Designing a minibinder against TnpV

The target is the TnpV protein of Emergencia sp. 1XD21-10, or possibly one domain of it. Its binding site combines a short strand with neighbouring helices.

Target sequence: MNKRKISGERRKRMDLQKEEISYRKMGNVYLPEFQEDSEELIMEETVGKYGMMRARFLYEEKGATYSSMNLQGTLLPHLKEVNQTAEEMREMLIQKRVEALGLSEEMKNENPIKWVSSMQQITMEVENAIERELITI

Starting binder, 68 residues: QNSEDLDGGTKKFRFKFPKSFGLPIELMADLILLVLRERFPDPDYSVELDEVEDGDDVYFDAIVRRIQ

The two are predicted to dock like this:
């Protein structure tokens, strides 16, 4: 785990079109000032939380599908689409349950502890539905 | 090396993954390469990855160079 699997020595083998990718170790990995001119890319803004969850499921549980989509160049578009659909579903289902339970800004102000616990329950139920319907299929 | 989009030859990126995501390291590398290849396609660019662990996170430093 520490430095053997990814530390710049990894080479992709199954990519018929991408054997030009090289991985190599780049000096001391514990130099915190290395990033003076680097651009930070946040994976949550590119693939998204649900895209990463879907990727993990495919990688761990549907390896043939993962490999096929990766080779065909459809994996990244798929992950982005899953994430967008999941975010839309999350927003819709949370709003729908909030309305069904009558949770309002008045309740938030009058009983904030109850409001918070209700929102936490709704969020958990919505996240479970997303995982069942979009992530682990 | 420079602040431009590889006119000076090299661009550096840092990707962050919280350890709580539980992603295998090889999957994280695959995702980074997929994202970078949208902007820096083969065979015009090389990509080098270096893993750095820092507390609760895993970072990758990616170095992209224009070939030639």
């Amino acid at each position: 785990m520490n430095k053997r699997k990814i530390s710049g020595e990894r080479r992709k083998r199954m990519d018929l079109q991408k054997e030009e990718i090289s991985y190599r170790k780049m000096g001391n990995v514990y130099l915190p000032e290395f990033q003076e001119d680097s651009e930070e890319l946040i994976m949550e803004e590119t693939v998204g939380k649900y895209g990463m969850m879907r990727a993990r499921f495919l990688y761990e549980e549907k390896g043939a599908t993962y490999s096929s989509m990766n080779l065909q160049g459809t994996l990244l578009p798929h992950l982005k689409e899953v994430n967008q659909t999941a975010e839309e579903m999350r927003e819709m289902l949370i709003q729908k349950r909030v309305e069904a339970l009558g949770l309002s800004e008045e309740m938030k102000n009058e009983n904030p502890i109850k409001w918070v616990s209700s929102m936490q329950q709704i969020t958990m139920e919505v996240e479970n539905a997303i995982e069942r319907e979009l992530i682990t299929i | 090396q420079n602040s431009e989009d590889l006119d000076g030859g090299t661009k550096k990126f840092r990707f962050k993954f919280p350890k709580s995501f539980g992603l295998p390291i090889e999957l994280m590398a695959d995702l980074i390469l997929l994202v970078l290849r949208e902007r820096f396609p083969d065979p015009d660019y090389s990509v080098e990855l270096d893993e750095v662990e820092d507390g609760d996170d895993v970072y990758f430093d990616a170095i992209v160079r224009r070939i030639q």

The binder's first strand pairs with the target strand at E39 and L41. The following loop lies against target M52, R56 and Y59, and the binder's second helix runs from target Y66 to L76 and K80. All structures and binding changes here are computed by a model, not measured. Mutations always refer to the binder, and each mutant is built on, and compared with, the best design so far.

1. Should the binder carry L31I+I63H, its affinity is predicted to fall. In the helix, L31 rests against target A55, whereas isoleucine meets M43 instead. In the third strand, I63 grazes target F34, but histidine finds no lasting partner, and binder D61 also leaves F34. Either the altered helix packing or the more polar strand could be responsible.

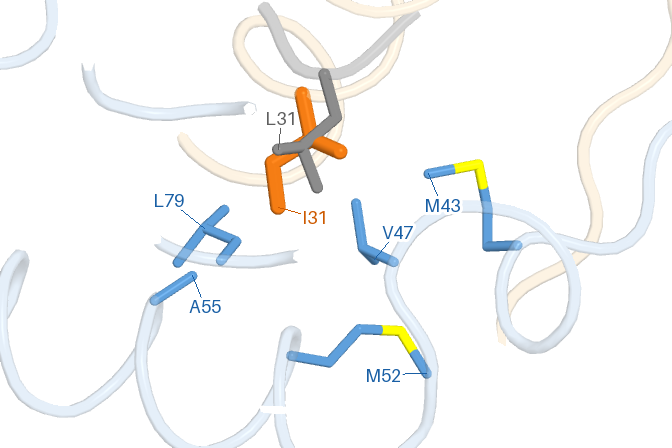
L31I near target M43, M52 and A55, with the old side chain gray, the new one orange and target residues blue. These views use one predicted model apiece and draw its polar contacts as dashes; the text counts only contacts that most of the models share.

2. Predicted binding after L36K is worse than that of the best design so far. Neither side chain at this helix position holds the target, yet the binder moves and its F17 loses target M52. The effect is probably indirect: a charge replacing leucine may disturb the binder's own packing.

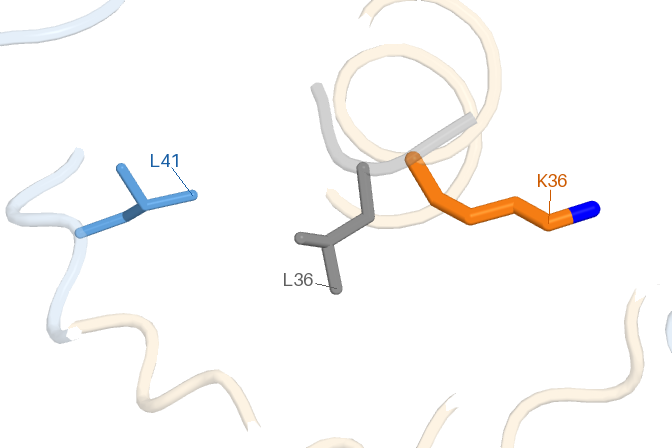
L36K beside target L41.

3. Per the model, G22S moves binding neither up nor down. The loop glycine only brushes target R56 and E60. With serine, the backbone here hydrogen-bonds to R56, but binder F21 gives up its own bond to that arginine, so the exchange seems to cancel out.

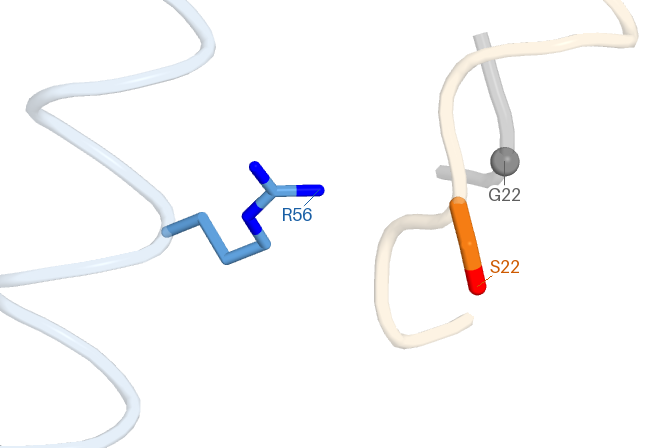
G22S beside target R56.

4. I25V is predicted to be affinity-neutral. Neither residue, early in the helix, keeps hold of the target in these models. Trimming one carbon preserves a branched, nonpolar side chain, which appears to be enough.

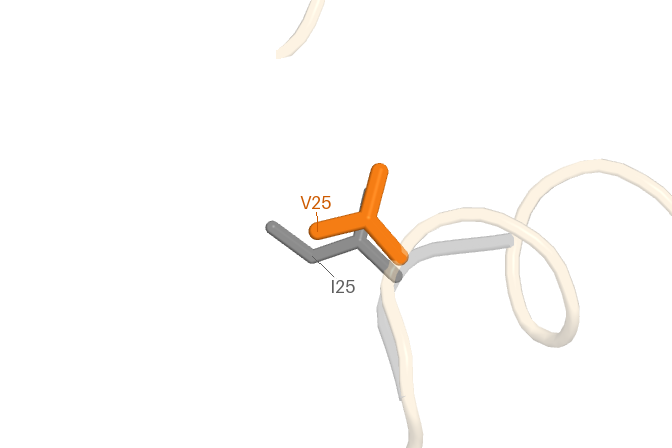
I25V, with the old binder laid onto the new pose and no target residue near enough to draw.

5. With L27I+V52E introduced, modelled affinity falls. Helix residue L27 sits among target A55, R56, Y59 and Y66, and isoleucine keeps all but R56. In the second strand, V52 touches target V29, while glutamate merely grazes R11. Both mutations give up packing, so their shares of the loss cannot be separated.

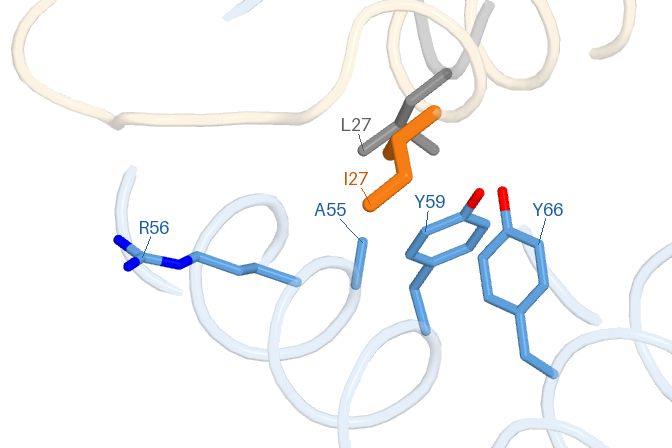
L27I among target A55, R56, Y59 and Y66.

6. Should the binder carry F21Y, its affinity is expected to hold steady. Tyrosine preserves this loop residue's contacts with target E44 and M52 and its backbone bond to R56. It also reaches K49 and hydrogen-bonds to E44, while binder F17 slips off M52. An added hydrogen bond need not pay, since its partners must give up bonds to water.

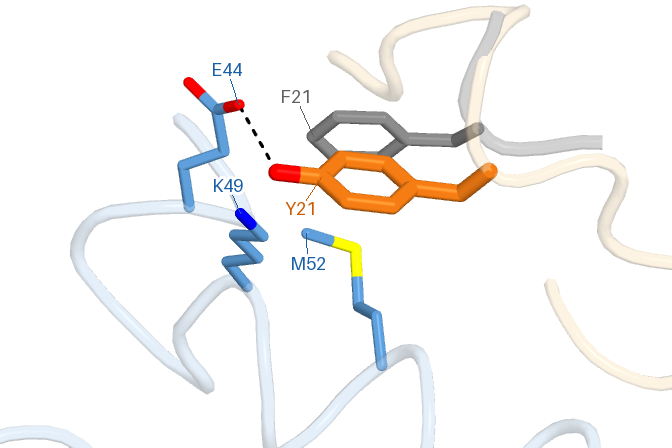
F21Y with target E44, K49 and M52.

7. Predicted binding after L23Y is on par with that of the best design so far. The binder adopts a different pose, but tyrosine lies against target M52 and R56 just as leucine does. This loop position apparently accepts either an aliphatic or an aromatic surface.

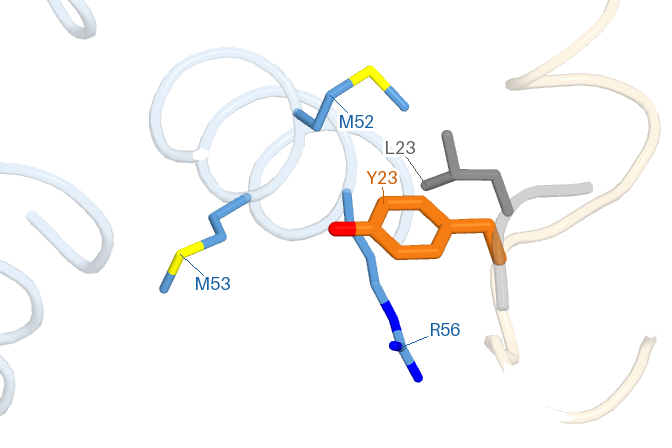
L23Y against target M52, M53 and R56.

8. Per the model, L33I+Y45F moves binding upward, and this mutant becomes the best design so far. Helix residue L33 touches target I21, but isoleucine has no stable partner here, and neither ring at position 45, in the second strand, has one. The contacts do not explain the gain. Subtler packing within the binder is possible, but neither mutation can be credited alone.

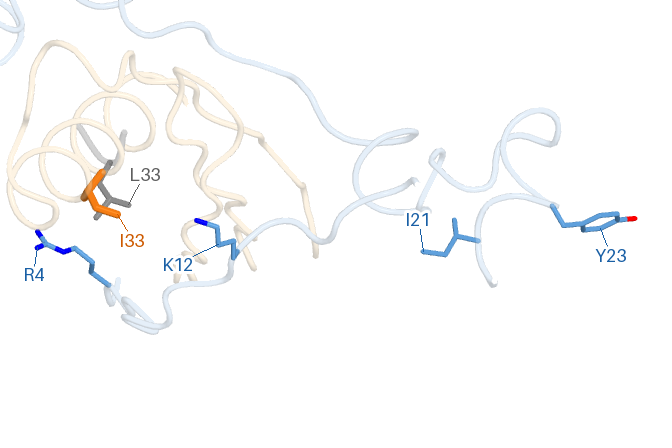
L33I near target R4, K12, I21 and Y23.

9. L34F is predicted to be strongly affinity-reducing. Helix residue L34 nestles against target L75 and L76. Phenylalanine keeps both and adds N70, but the binder shifts, parting its L27 from target R56 and its D61 from target F34. This patch seems to demand leucine's shape as well as its hydrophobicity.

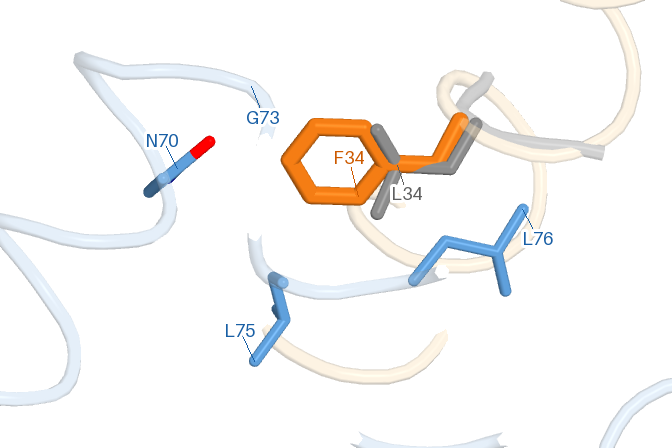
L34F near target N70, L75 and L76, with the old binder laid onto the new pose.

10. With D30K+L34H introduced, computed affinity falls. In the helix, D30 accepts a hydrogen bond from target Y66, a role lysine cannot fill, and K30 only skims that residue. H34 bonds to target N70 and retains L76 but loses L75. Either loss could outweigh the new polar contact.

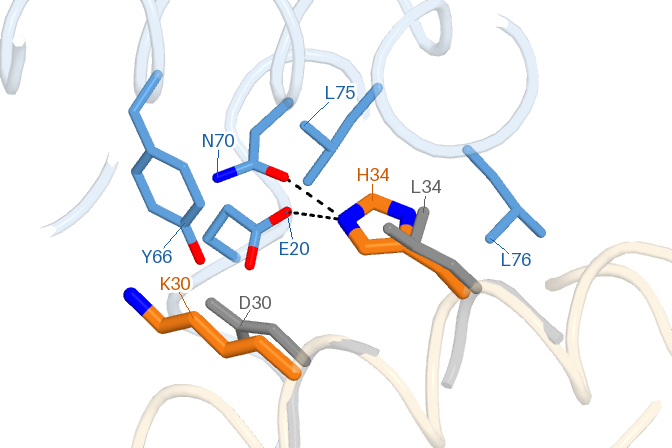
D30K+L34H near target Y66, N70, L75 and L76, with the old binder laid onto the new pose.

11. Should the binder carry P18Q+L34K, its affinity is predicted to drop. P18, ending the first strand, lies against target E44 and M52, whereas glutamine just brushes E44. K34 bonds to target N70 and keeps L75 but loses L76. Both mutations replace nonpolar packing with polar groups, a plausible cause of the decline.

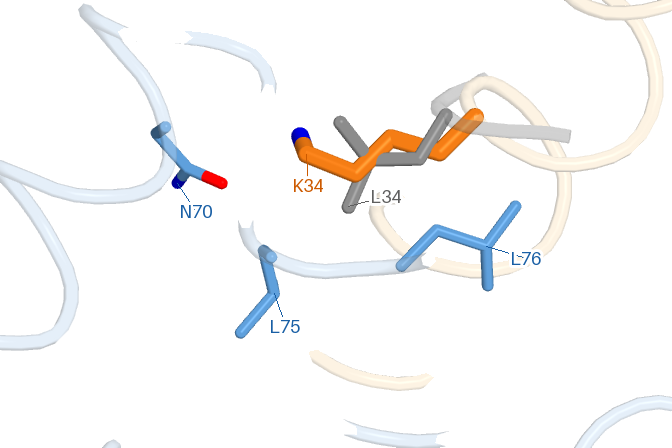
L34K beside target N70, L75 and L76.

12. Predicted binding after L23N+L49K is far worse than that of the best design so far. Asparagine hydrogen-bonds to target R56 but abandons the packing against M52 and R56 that both leucine and tyrosine supply. Position 49, in the second strand, has no firm target contact either way, though lysine might unsettle the fold. The binder sits differently, and either mutation may contribute.

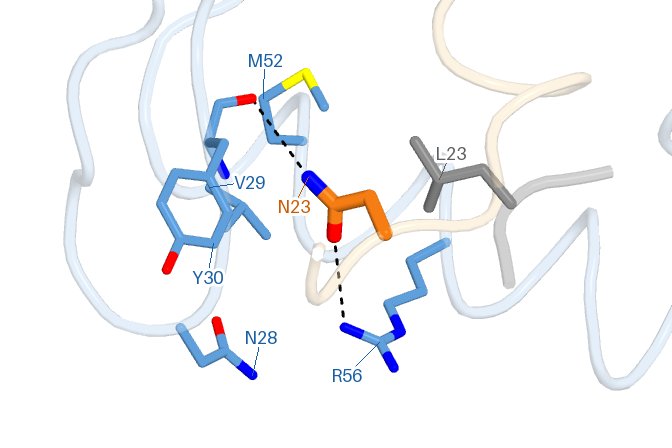
L23N near target V29, Y30, M52 and R56, with the old binder laid onto the new pose.

13. Per the model, P43W moves binding upward, so it joins L33I+Y45F in the best design so far. Neither proline nor tryptophan in this loop stays in contact with the target. The binder resettles, its R14 gaining target F34 and its F17 losing M52. Replacing a rigid proline may help indirectly, but the contacts give no clear explanation.

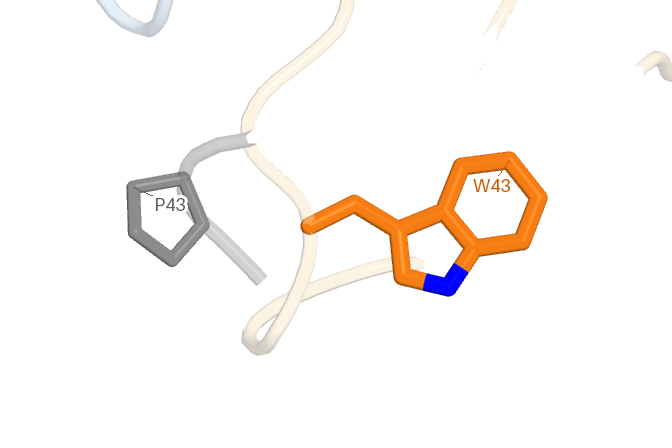
P43W, with the old binder laid onto the new pose and no target residue near enough to draw.

14. F17Y+F21M is predicted to be affinity-reducing. In the first strand, Y17 meets target M43 as phenylalanine does. M21 keeps target M52 and the backbone bond to R56 but loses K49, and binder K16 and P18 lose I42 and M52, respectively. Since tyrosine is tolerated at 21, a ring may matter there, although the added hydroxyl at 17 could also be costly.

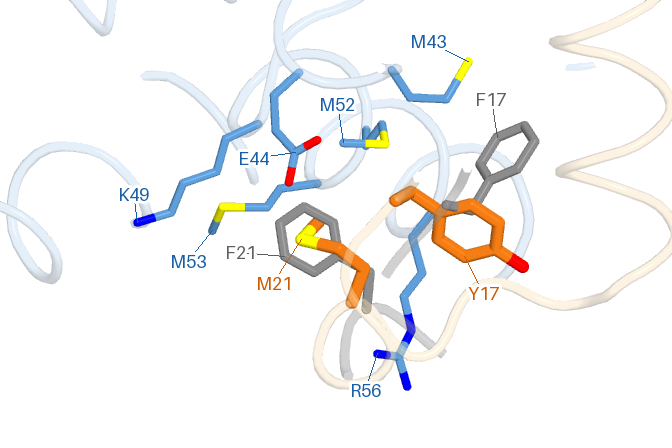
F17Y+F21M near target M43, K49, M52 and R56.

15. With I33Q+E48Y introduced, modelled affinity falls. In the best design so far, I33 now touches target M14, and glutamine loses that contact. Position 48, in the second strand, engages the target with neither side chain. Binder R14 and D61 both leave target F34. A nonpolar residue may suit position 33, but E48Y clouds that inference.

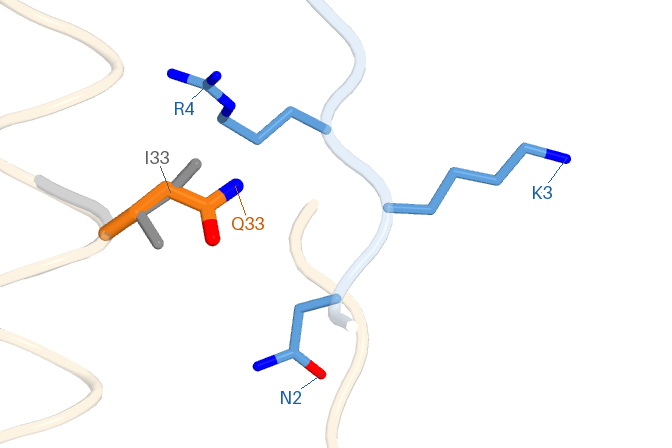
I33Q near target N2, K3 and R4, with the old binder laid onto the new pose.

16. Should the binder carry L34Q+R39W, its affinity is expected to decline. Q34 hydrogen-bonds to the side chain and backbone of target N70 and keeps L76, but loses L75. Further along the helix, W39 leans on target L41 at the price of arginine's salt bridge to E39. The new contacts apparently fail to repay the old ones.

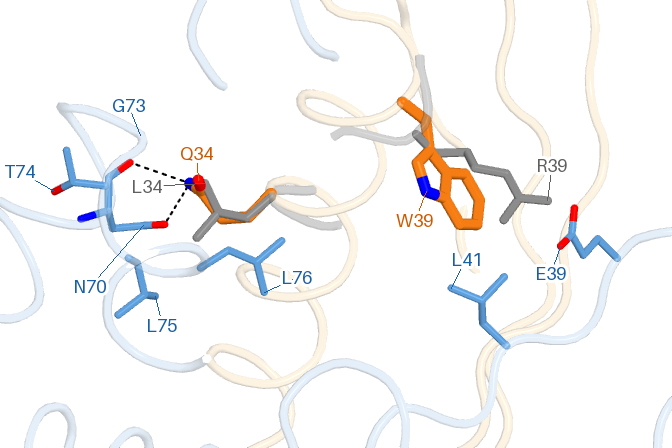
L34Q+R39W near target E39, L41, N70, L75 and L76.

17. Predicted binding after F45G+L49K is far worse than that of the best design so far. These second-strand positions only graze the target: 45 moves from target S7 and G8 to M14, and 49 from S22 and Y23 to I21. Removing a ring and replacing leucine with a charge may undermine the binder's core. Both mutants containing L49K fare very poorly, which makes it suspect, though it is never tested alone.

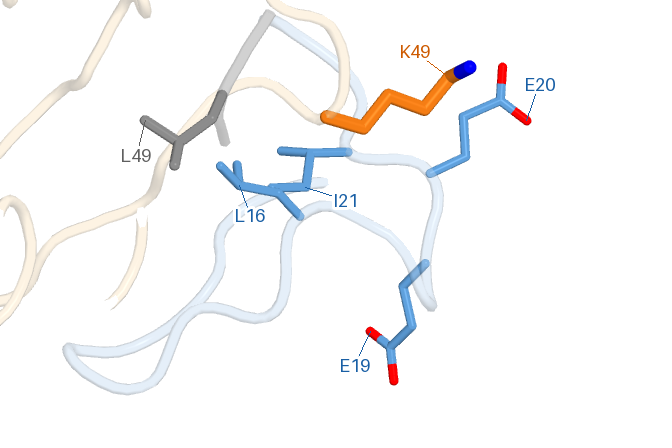
L49K near target L16, E19, E20 and I21, with the old binder laid onto the new pose.

18. Per the model, P24M leaves binding about where it is. Methionine rests on target Y59 as the loop proline does, while binder R14 and D61 lose target F34 and binder F21 gains E44. Either nonpolar side chain seems adequate against the tyrosine.

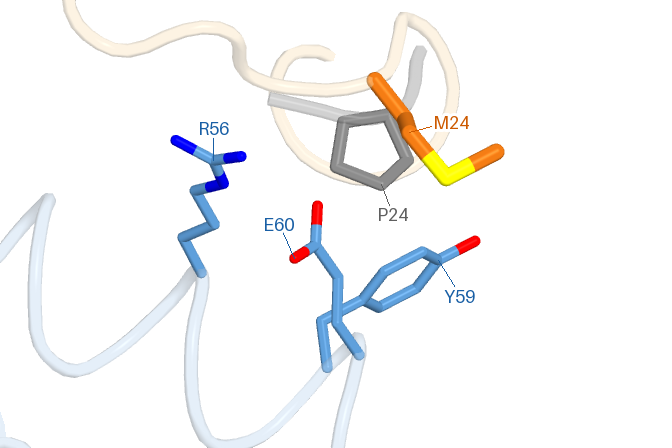
P24M near target R56, Y59 and E60.

The best design overall carries L33I+P43W+Y45F. It is predicted to bind better than the starting design, and its modelled interface is confident.

Final sequence: QNSEDLDGGTKKFRFKFPKSFGLPIELMADLIILVLRERFPDWDFSVELDEVEDGDDVYFDAIVRRIQ

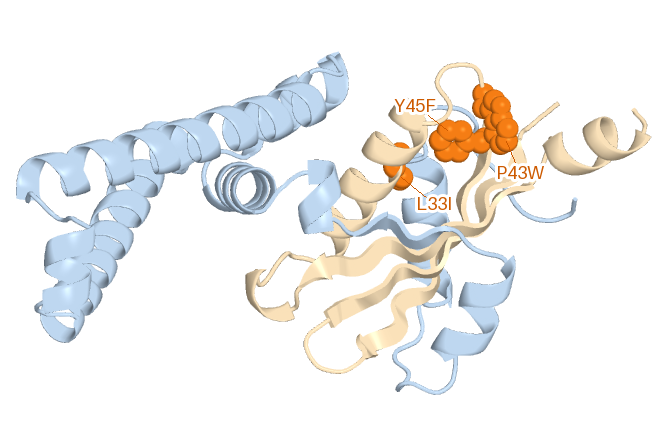
The final complex, with the target pale blue, the binder pale orange and side chains that differ from the start as orange spheres.

The predictions favor a binder that keeps the original interface. Binder K12, R14 and K16 pair through their backbones with target E39, L41 and M43, while binder F13, F15 and F17 cover that strand edge and M43 with aromatic rings. In the loop, the favored side chains are an aromatic at 21, leucine or tyrosine at 23 against target M52 and R56, and proline or methionine at 24 against Y59.

In the helix, the clearest predicted preference is leucine at 34 against target L75 and L76. Less directly, the results support keeping binder L27 and L31 beside target A55, D30 bonded to target Y66, and R39 paired with target E39. Binder E38 forms a salt bridge with target K80 but is untested. Outside the main contacts, the model favors W43 and the combination of I33 with F45.

The predictions argue against phenylalanine at 34, against trading nonpolar packing for hydrogen bonds to target N70 or R56, and against lysine at 36 and probably 49. Even residues that hardly meet the target appear to matter, perhaps because they hold the binder in shape.